The target is a PAS domain S-box protein from Enterobacteriaceae.

Target sequence, possibly a single domain: MVMYAFRTERKHITESESRFRNAMEYSAIGMALVGTEGQWLQVNKSLSHFLGYSQDELRTMTFQQLTWPEDLNNDLEQLNMLVRGDINSYSMEKRYYTRNGDVVWALLAVSLVRHKDNKPLYFITQIEDINDLK

Starting minibinder sequence: MKEKKKELEEILDFIQNNDNVDEDIAELFWIALSFLQIAEIYSENPNAFKSLSEEDIEEIDEYLDEAIEVLEEKIKELQ

Folding the sequences together gives this model.
């Protein structure tokens, strides 16, 4: 009885973890963890597919490198407001370059996670493909 | 969602104060936090995401619960 209950609990936890990891990786929404200097620290497979770079390639880059030049300044202005604490999050439509040199539209949402001493730790971002709406 | 946010803040505090947190826990934390952020954004504006339905948000909220549970179990094993 104890061994059966233990195996059933372990199987449930393993199946649960697989489900939400897959939900993250293949979400309709691109997701990233971004360092305070703009580094792509973690990305899901949906974002990798959208931008056309592998996850390992993105980890060598920054969002500034991939942002369309005319959109970058507005993004950085809102990011600075977020860092200062003037806002708790922001969203905007912006353009990215893909690996193939195409320009794609996304809806970006950004939030900031802070250390317990209130210093910036990293950004949590959602990047939704909106090219079908353009 | 206030309760889940507090749980994730406590998990973050644990991660910041412990050197034995591995990459697996850090990744799970990112997943949980990402799901929380999507749910919070949706609660303030149901039209914030073009690709997500209310059913998708309900599923994300369930995944958030599961991710927190797995995180708490993994942290417990380190203690």

All structures here are computed rather than measured, so every effect on binding is a prediction.

What happens in the first trial, when the starting binder, our initial reference, receives the replacements Q16A, I41Q and A67Q?

Prediction: Affinity is expected to be much lower, so the reference stays. In the binder's second helix, Q41 gains a hydrogen bond to target S111, while in the first, the short A16 nearly loses target H115. Binder position 67 still meets target F20. Burying polar glutamines may cost more than the new bond repays.

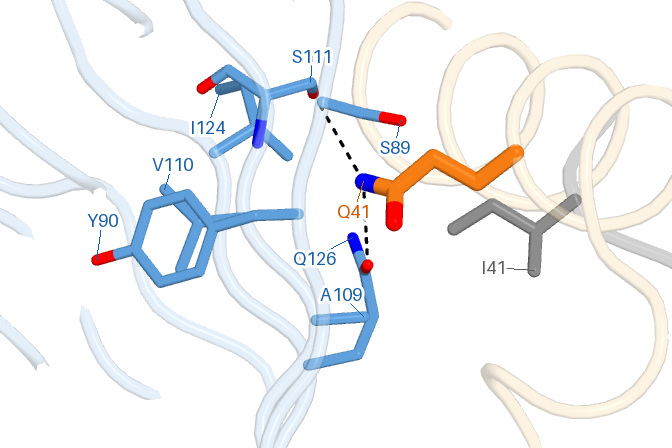
I41Q near target S89, S111 and Q126, with the old side chain gray, the new one orange and target residues blue. Dashes in these pictures mark polar contacts in a single prediction; a bond that most other predictions lack is treated as absent in the text.

How does the binder fare with E27K and F49R?

Prediction: Its predicted affinity is far lower. Binder position 27 trades a salt bridge with target R21 for one with target E25. In the binder's loop, F49 lies against target Q126, whereas R49 meets target I29 and pairs with target E128. These plausible charge pairs apparently cannot make up for what is removed.

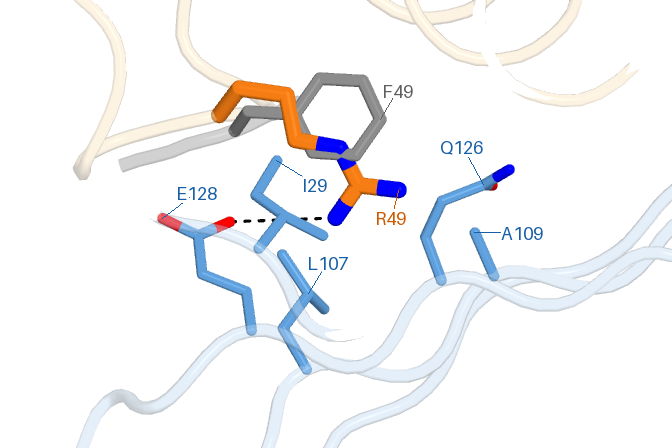
F49R among target I29, Q126 and E128.

What if F49R is paired with E27I instead?

Prediction: This is also expected to hurt greatly. Binder I27 cannot form the salt bridge to target R21, and binder R49 again pairs with target E128. Suspicion falls on the shared loss of phenylalanine, although both trials also remove the glutamate.

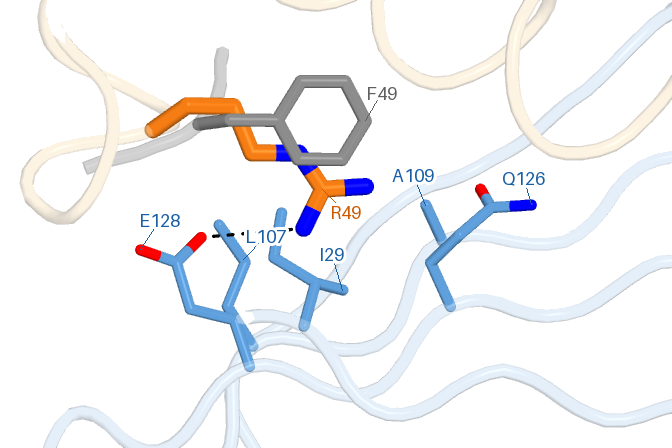
F49R beside target I29, L107 and E128.

Do S51N in the loop and E66R in the third helix make a difference?

Prediction: Modeled affinity is about the same, and neither is kept. Binder N51 retains the backbone hydrogen bond to target E128 and bonds to the backbone of target D129. Binder R66 gives up polar links to target S16 and R19 but stays against target F20, suggesting those links are dispensable.

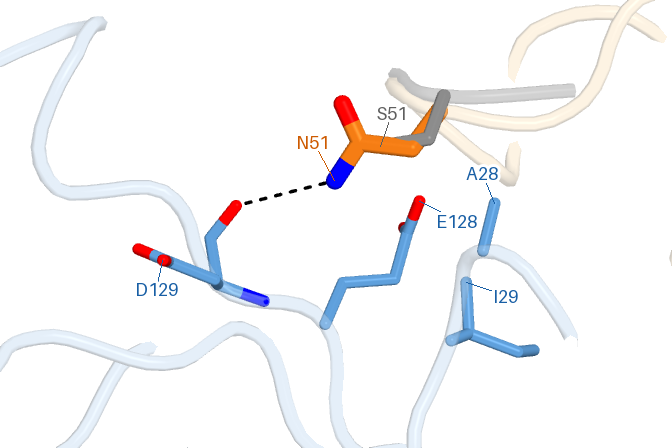
S51N next to target E128 and D129.

What follows from placing asparagines with D13N, F29N and W30N?

Prediction: Computed affinity is much lower. Binder W30, on the second helix, spreads across a largely nonpolar patch including target M24, M31, A32, L33 and V43. The small, polar N30 keeps only target L33 from that patch and hydrogen-bonds to target Y122. Binder positions 13 and 29 have little contact before or after, so losing the ring is the likeliest cause.

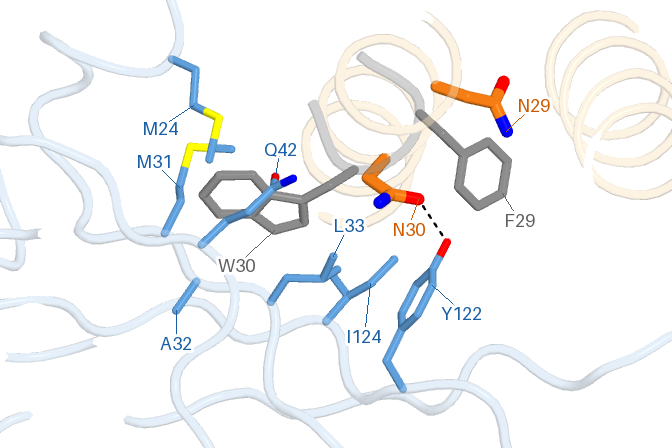
W30N and F29N with target M24, M31, L33 and Y122.

Which way does a trial of A26K and I60Y go?

Prediction: The pair is expected to help, and both replacements enter the reference. Binder I60, in the third helix, has no lasting target contact, but Y60 reaches target M31 and hydrogen-bonds to target S27. A ring tipped with a hydroxyl suits such a mixed surface. Binder position 26 makes no stable contact either way, so tyrosine probably supplies the gain, though it is not tested alone.

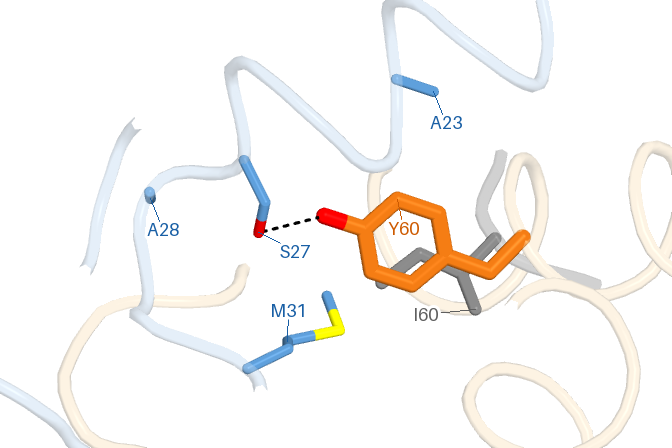
I60Y near target A23, S27, A28 and M31.

How does this new reference respond to W30L, Q37Y and F49V?

Prediction: Its predicted affinity is far lower. Binder L30 meets target L33, Q42 and Y122 but no longer reaches target M24 or M31, and binder V49 loses target E128. Binder Y37 broadens its contact from target I124 to S111 and V113 as well. Nonpolar character alone may be insufficient at binder positions 30 and 49.

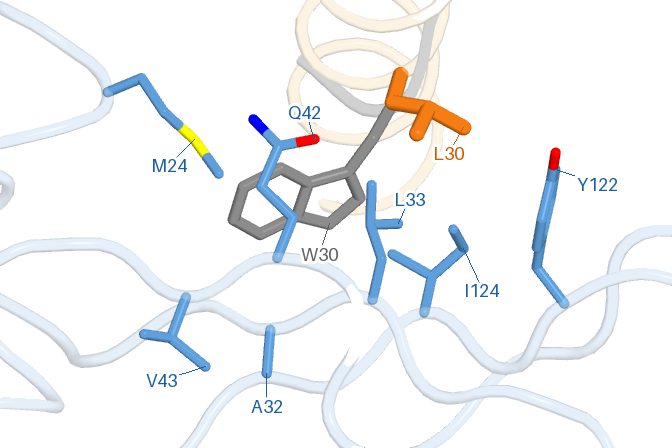
W30L among target M24, L33, Q42 and Y122.

What comes of introducing tyrosines through W30Y, V70Y and K74Y?

Prediction: They are expected to hurt a great deal. Although aromatic, binder Y30 contacts just target L33 and Y122, perhaps because its hydroxyl is poorly suited to the tryptophan's site. Binder position 70 also leaves target F20 for I13, and binder Y74 finds no steady partner, so the damage may be shared.

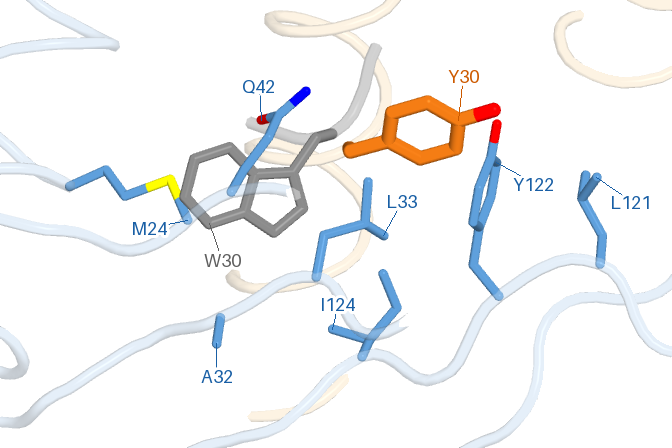
W30Y beside target M24, L33 and Y122.

And if the replacements are Q16A, W30F and I38A?

Prediction: Computed affinity hardly moves, and the reference is unchanged. Binder F30 preserves most of the tryptophan's contacts, including target M24 and M31, while exchanging target N44 for I124. Binder A16 only grazes target H115, as binder A38 does target M31 and Q126. Phenylalanine seems to fit, though a benefit could be masking losses from the alanines.

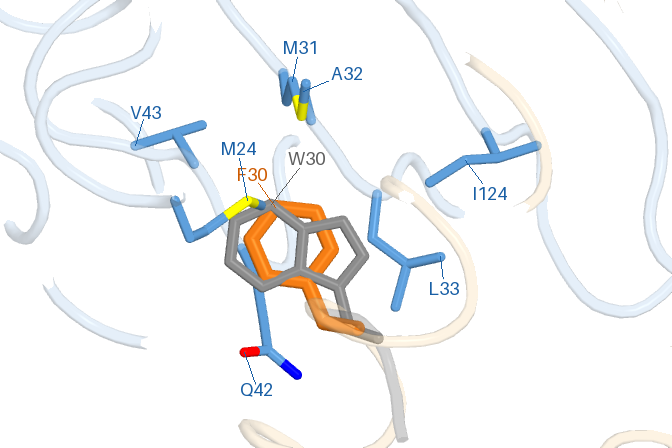
W30F with target M24, M31, L33 and I124.

What is the effect of E27M, F29L and S34N, all in the second helix?

Prediction: Modeled affinity is lower. Binder N34 sits more closely against target M24, M31 and I124 than serine does and hydrogen-bonds to target Q126. However, binder M27 forfeits the salt bridge to target R21, and binder I38 loses target M31; these losses may outweigh the gains. Binder position 29 remains out of steady contact.

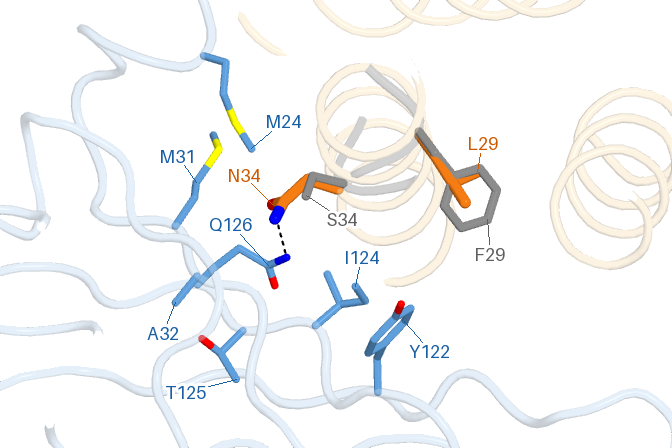
S34N and F29L with target M24, M31, I124 and Q126.

Where do E27D, I31L and F49P leave the binder?

Prediction: They leave predicted affinity much lower. Binder D27 keeps its charge but, with a shorter reach, loses the bridge to target R21. Binder L31 retains the same partners. Binder P49 abandons target I29, Q126 and E128 for L133, and neighboring binder K50 loses its backbone bond to target E128. Proline's constrained backbone may reshape the loop.

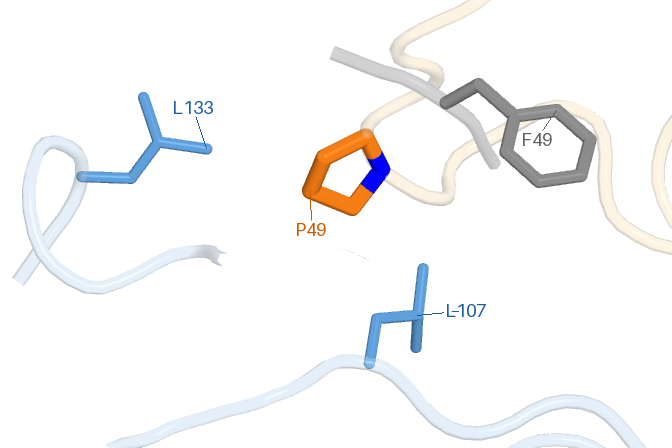
F49P near target L107 and L133, with the old binder overlaid on the new pose.

Does a trial of I31M and A48N help, hurt or change little?

Prediction: It is expected to hurt. Binder M31 adds target F20 to its contacts with target R21 and M24, while binder loop position 48 remains peripheral. Elsewhere, binder Y60 loses target M31 and binder F49 loses target E128. The replaced residues' own contacts do not explain the result.

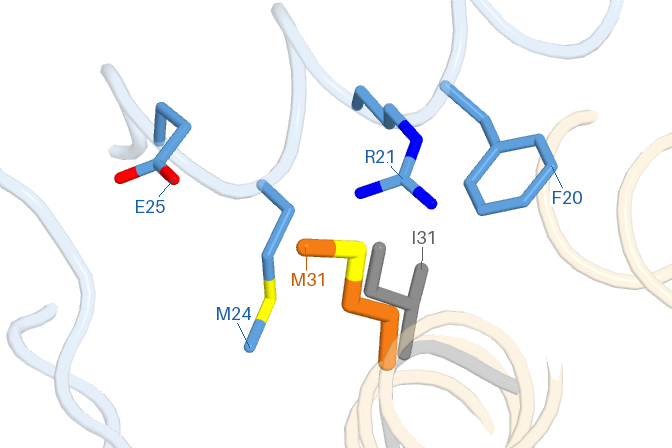
I31M beside target F20, R21 and M24.

What about combining Q16T, I38Y and F49S?

Prediction: Computed affinity is far lower. Binder S49 offers a hydrogen bond to target E128 in place of a ring lying across target I29, Q126 and E128. Binder Y38 swaps target M31 for I29, and binder T16 loses target L121. Reduced nonpolar contact is a plausible cause.

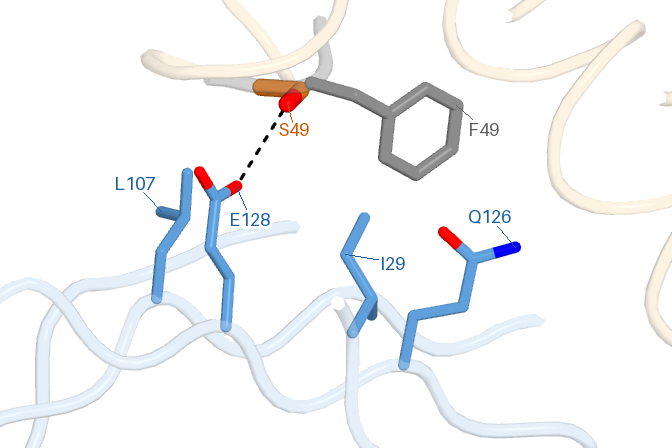
F49S among target I29, Q126 and E128.

How do Y63N, E66W and K74R play out along the third helix?

Prediction: Together they lower modeled affinity. Binder Y63 covers target R19, F20 and A23, whereas N63 reaches only F20 of that helical surface. Binder W66 rests on target S16 without the former hydrogen bond, and binder R74 gains a salt bridge to target E17. The tyrosine's broad face may be what is missed.

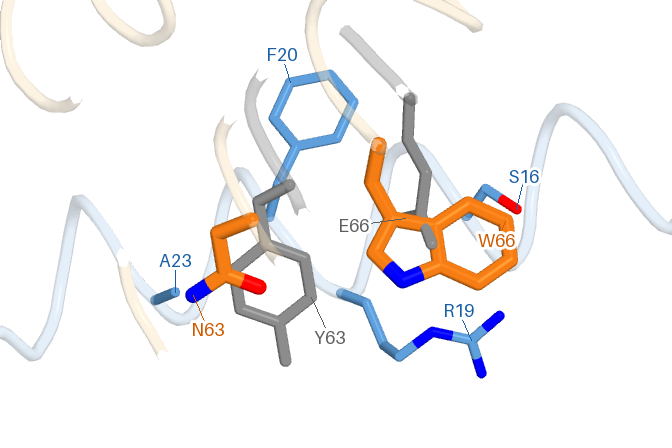
Y63N and E66W opposite target S16, R19, F20 and A23.

What if E66W and K74R come with L33I instead?

Prediction: Expected affinity is roughly level with the reference, which stays in place. Binder I33 still meets target V113 and I124. Binder W66 now spans target S16, R19 and F20, while binder R74 pairs with target E17 but approaches the like-charged target R21. The comparison points to Y63N as the previous trial's liability, without strictly isolating it.

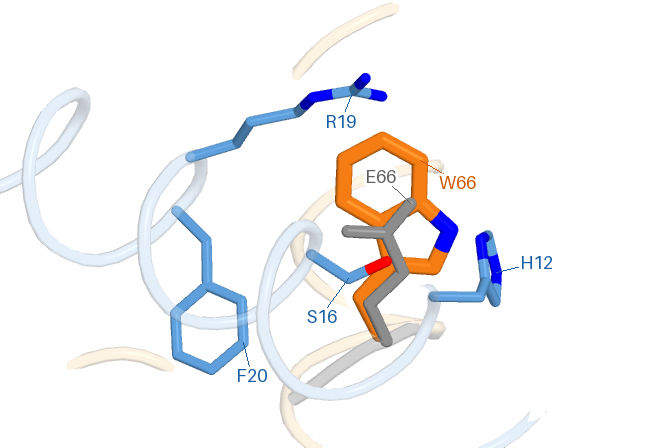
E66W near target S16, R19 and F20.

How does the reference take F49Q with E66Y?

Prediction: These replacements are expected to hurt. Binder Q49 only brushes the target strands around L107, Q126 and E128. Binder Y66 loses the hydrogen bond to target S16 but still contacts it and target F20. Since binder position 66 tolerates other large side chains, F49Q is the stronger suspect.

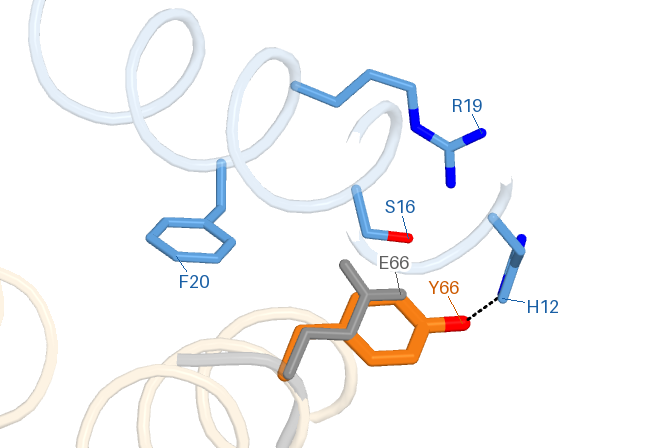
E66Y alongside target S16, R19 and F20.

What results from removing negative charges with E27Q and E66M?

Prediction: Modeled affinity is essentially unchanged, and neither is carried forward. Binder Q27 holds target R21 through a hydrogen bond in place of the salt bridge, and binder M66 lies against target S16 and F20. Neither charge appears essential.

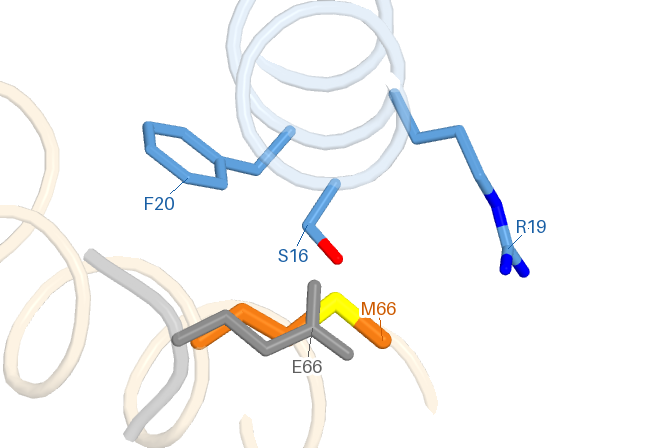
E66M facing target S16, R19 and F20.

Do F29E and I41V shift the balance?

Prediction: Little change in affinity is expected, so the reference stands. Binder position 29 has no persistent target contact with either side chain, and binder position 41 only skims target S111 before and after. Both sit on the second helix, but their marginal involvement probably explains the tolerance.

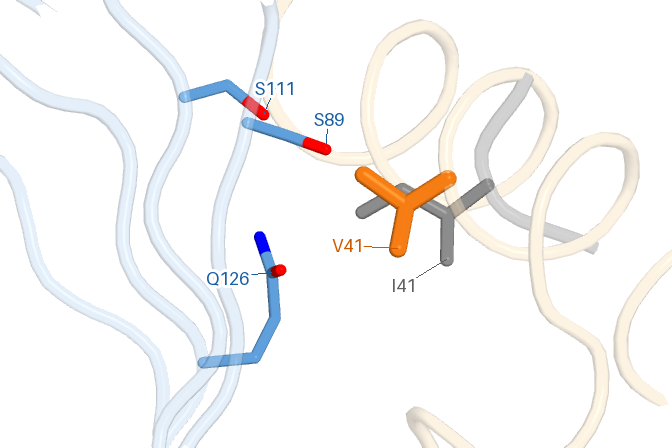
I41V near target S89, S111 and Q126.

What does a trial of Q16V, W30F and S51K yield?

Prediction: Computed affinity is higher, and all three join the reference. Binder K51 keeps the backbone bond to target E128 while adding contact with target I29, a bond to the backbone of target D129 and a salt bridge to target D132. Binder F30 again covers the nonpolar patch, and binder V16 keeps target H115 but loses target L121. A long, positive side chain beside this acidic stretch is an attractive explanation, though no replacement is isolated.

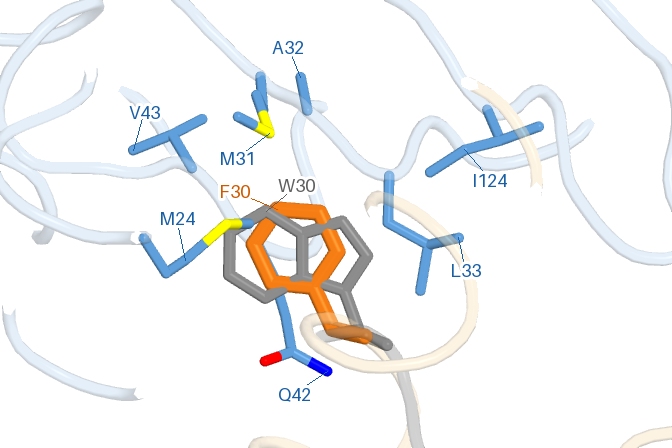
W30F among target M24, M31, V43 and I124.

That design is the best overall, carrying Q16V, A26K, W30F, S51K and I60Y, with a confidently modeled interface and higher predicted affinity than the start.

Final sequence: MKEKKKELEEILDFIVNNDNVDEDIKELFFIALSFLQIAEIYSENPNAFKKLSEEDIEEYDEYLDEAIEVLEEKIKELQ

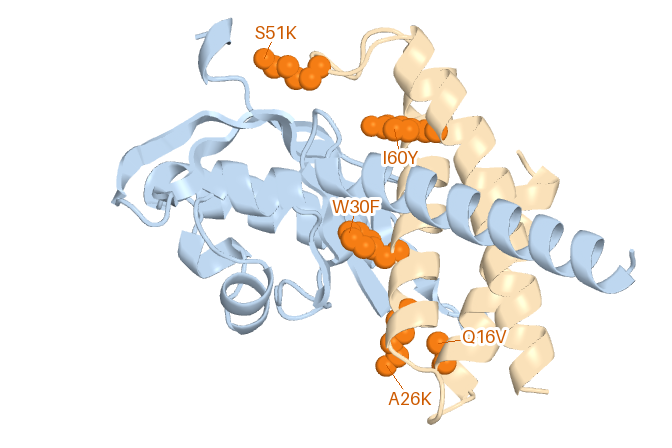
The final complex, with the target pale blue, the binder pale orange and side chains that differ from the start as orange spheres.

For this target, the predictions favor well-placed aromatic rings, with the caution that every trial changes several residues. Binder position 30 does best with phenylalanine or tryptophan reaching target M24 and M31; designs with asparagine, leucine or tyrosine there fare much worse. Binder F49 is worth keeping near target I29 and Q126, since every trial replacing it lowers predicted affinity. Tyrosine is favored at binder position 60, beside target S27 and M31, and at binder position 63, over target R19, F20 and A23.

Around these rings, the predictions favor glutamate or glutamine at binder position 27 to engage target R21, a loop that keeps its backbone bonds to target E128, and lysine at binder position 51 to reach target D132. Binder position 66 accepts varied chemistry. What they chiefly discourage is trading broad ring contacts for an isolated hydrogen bond or salt bridge.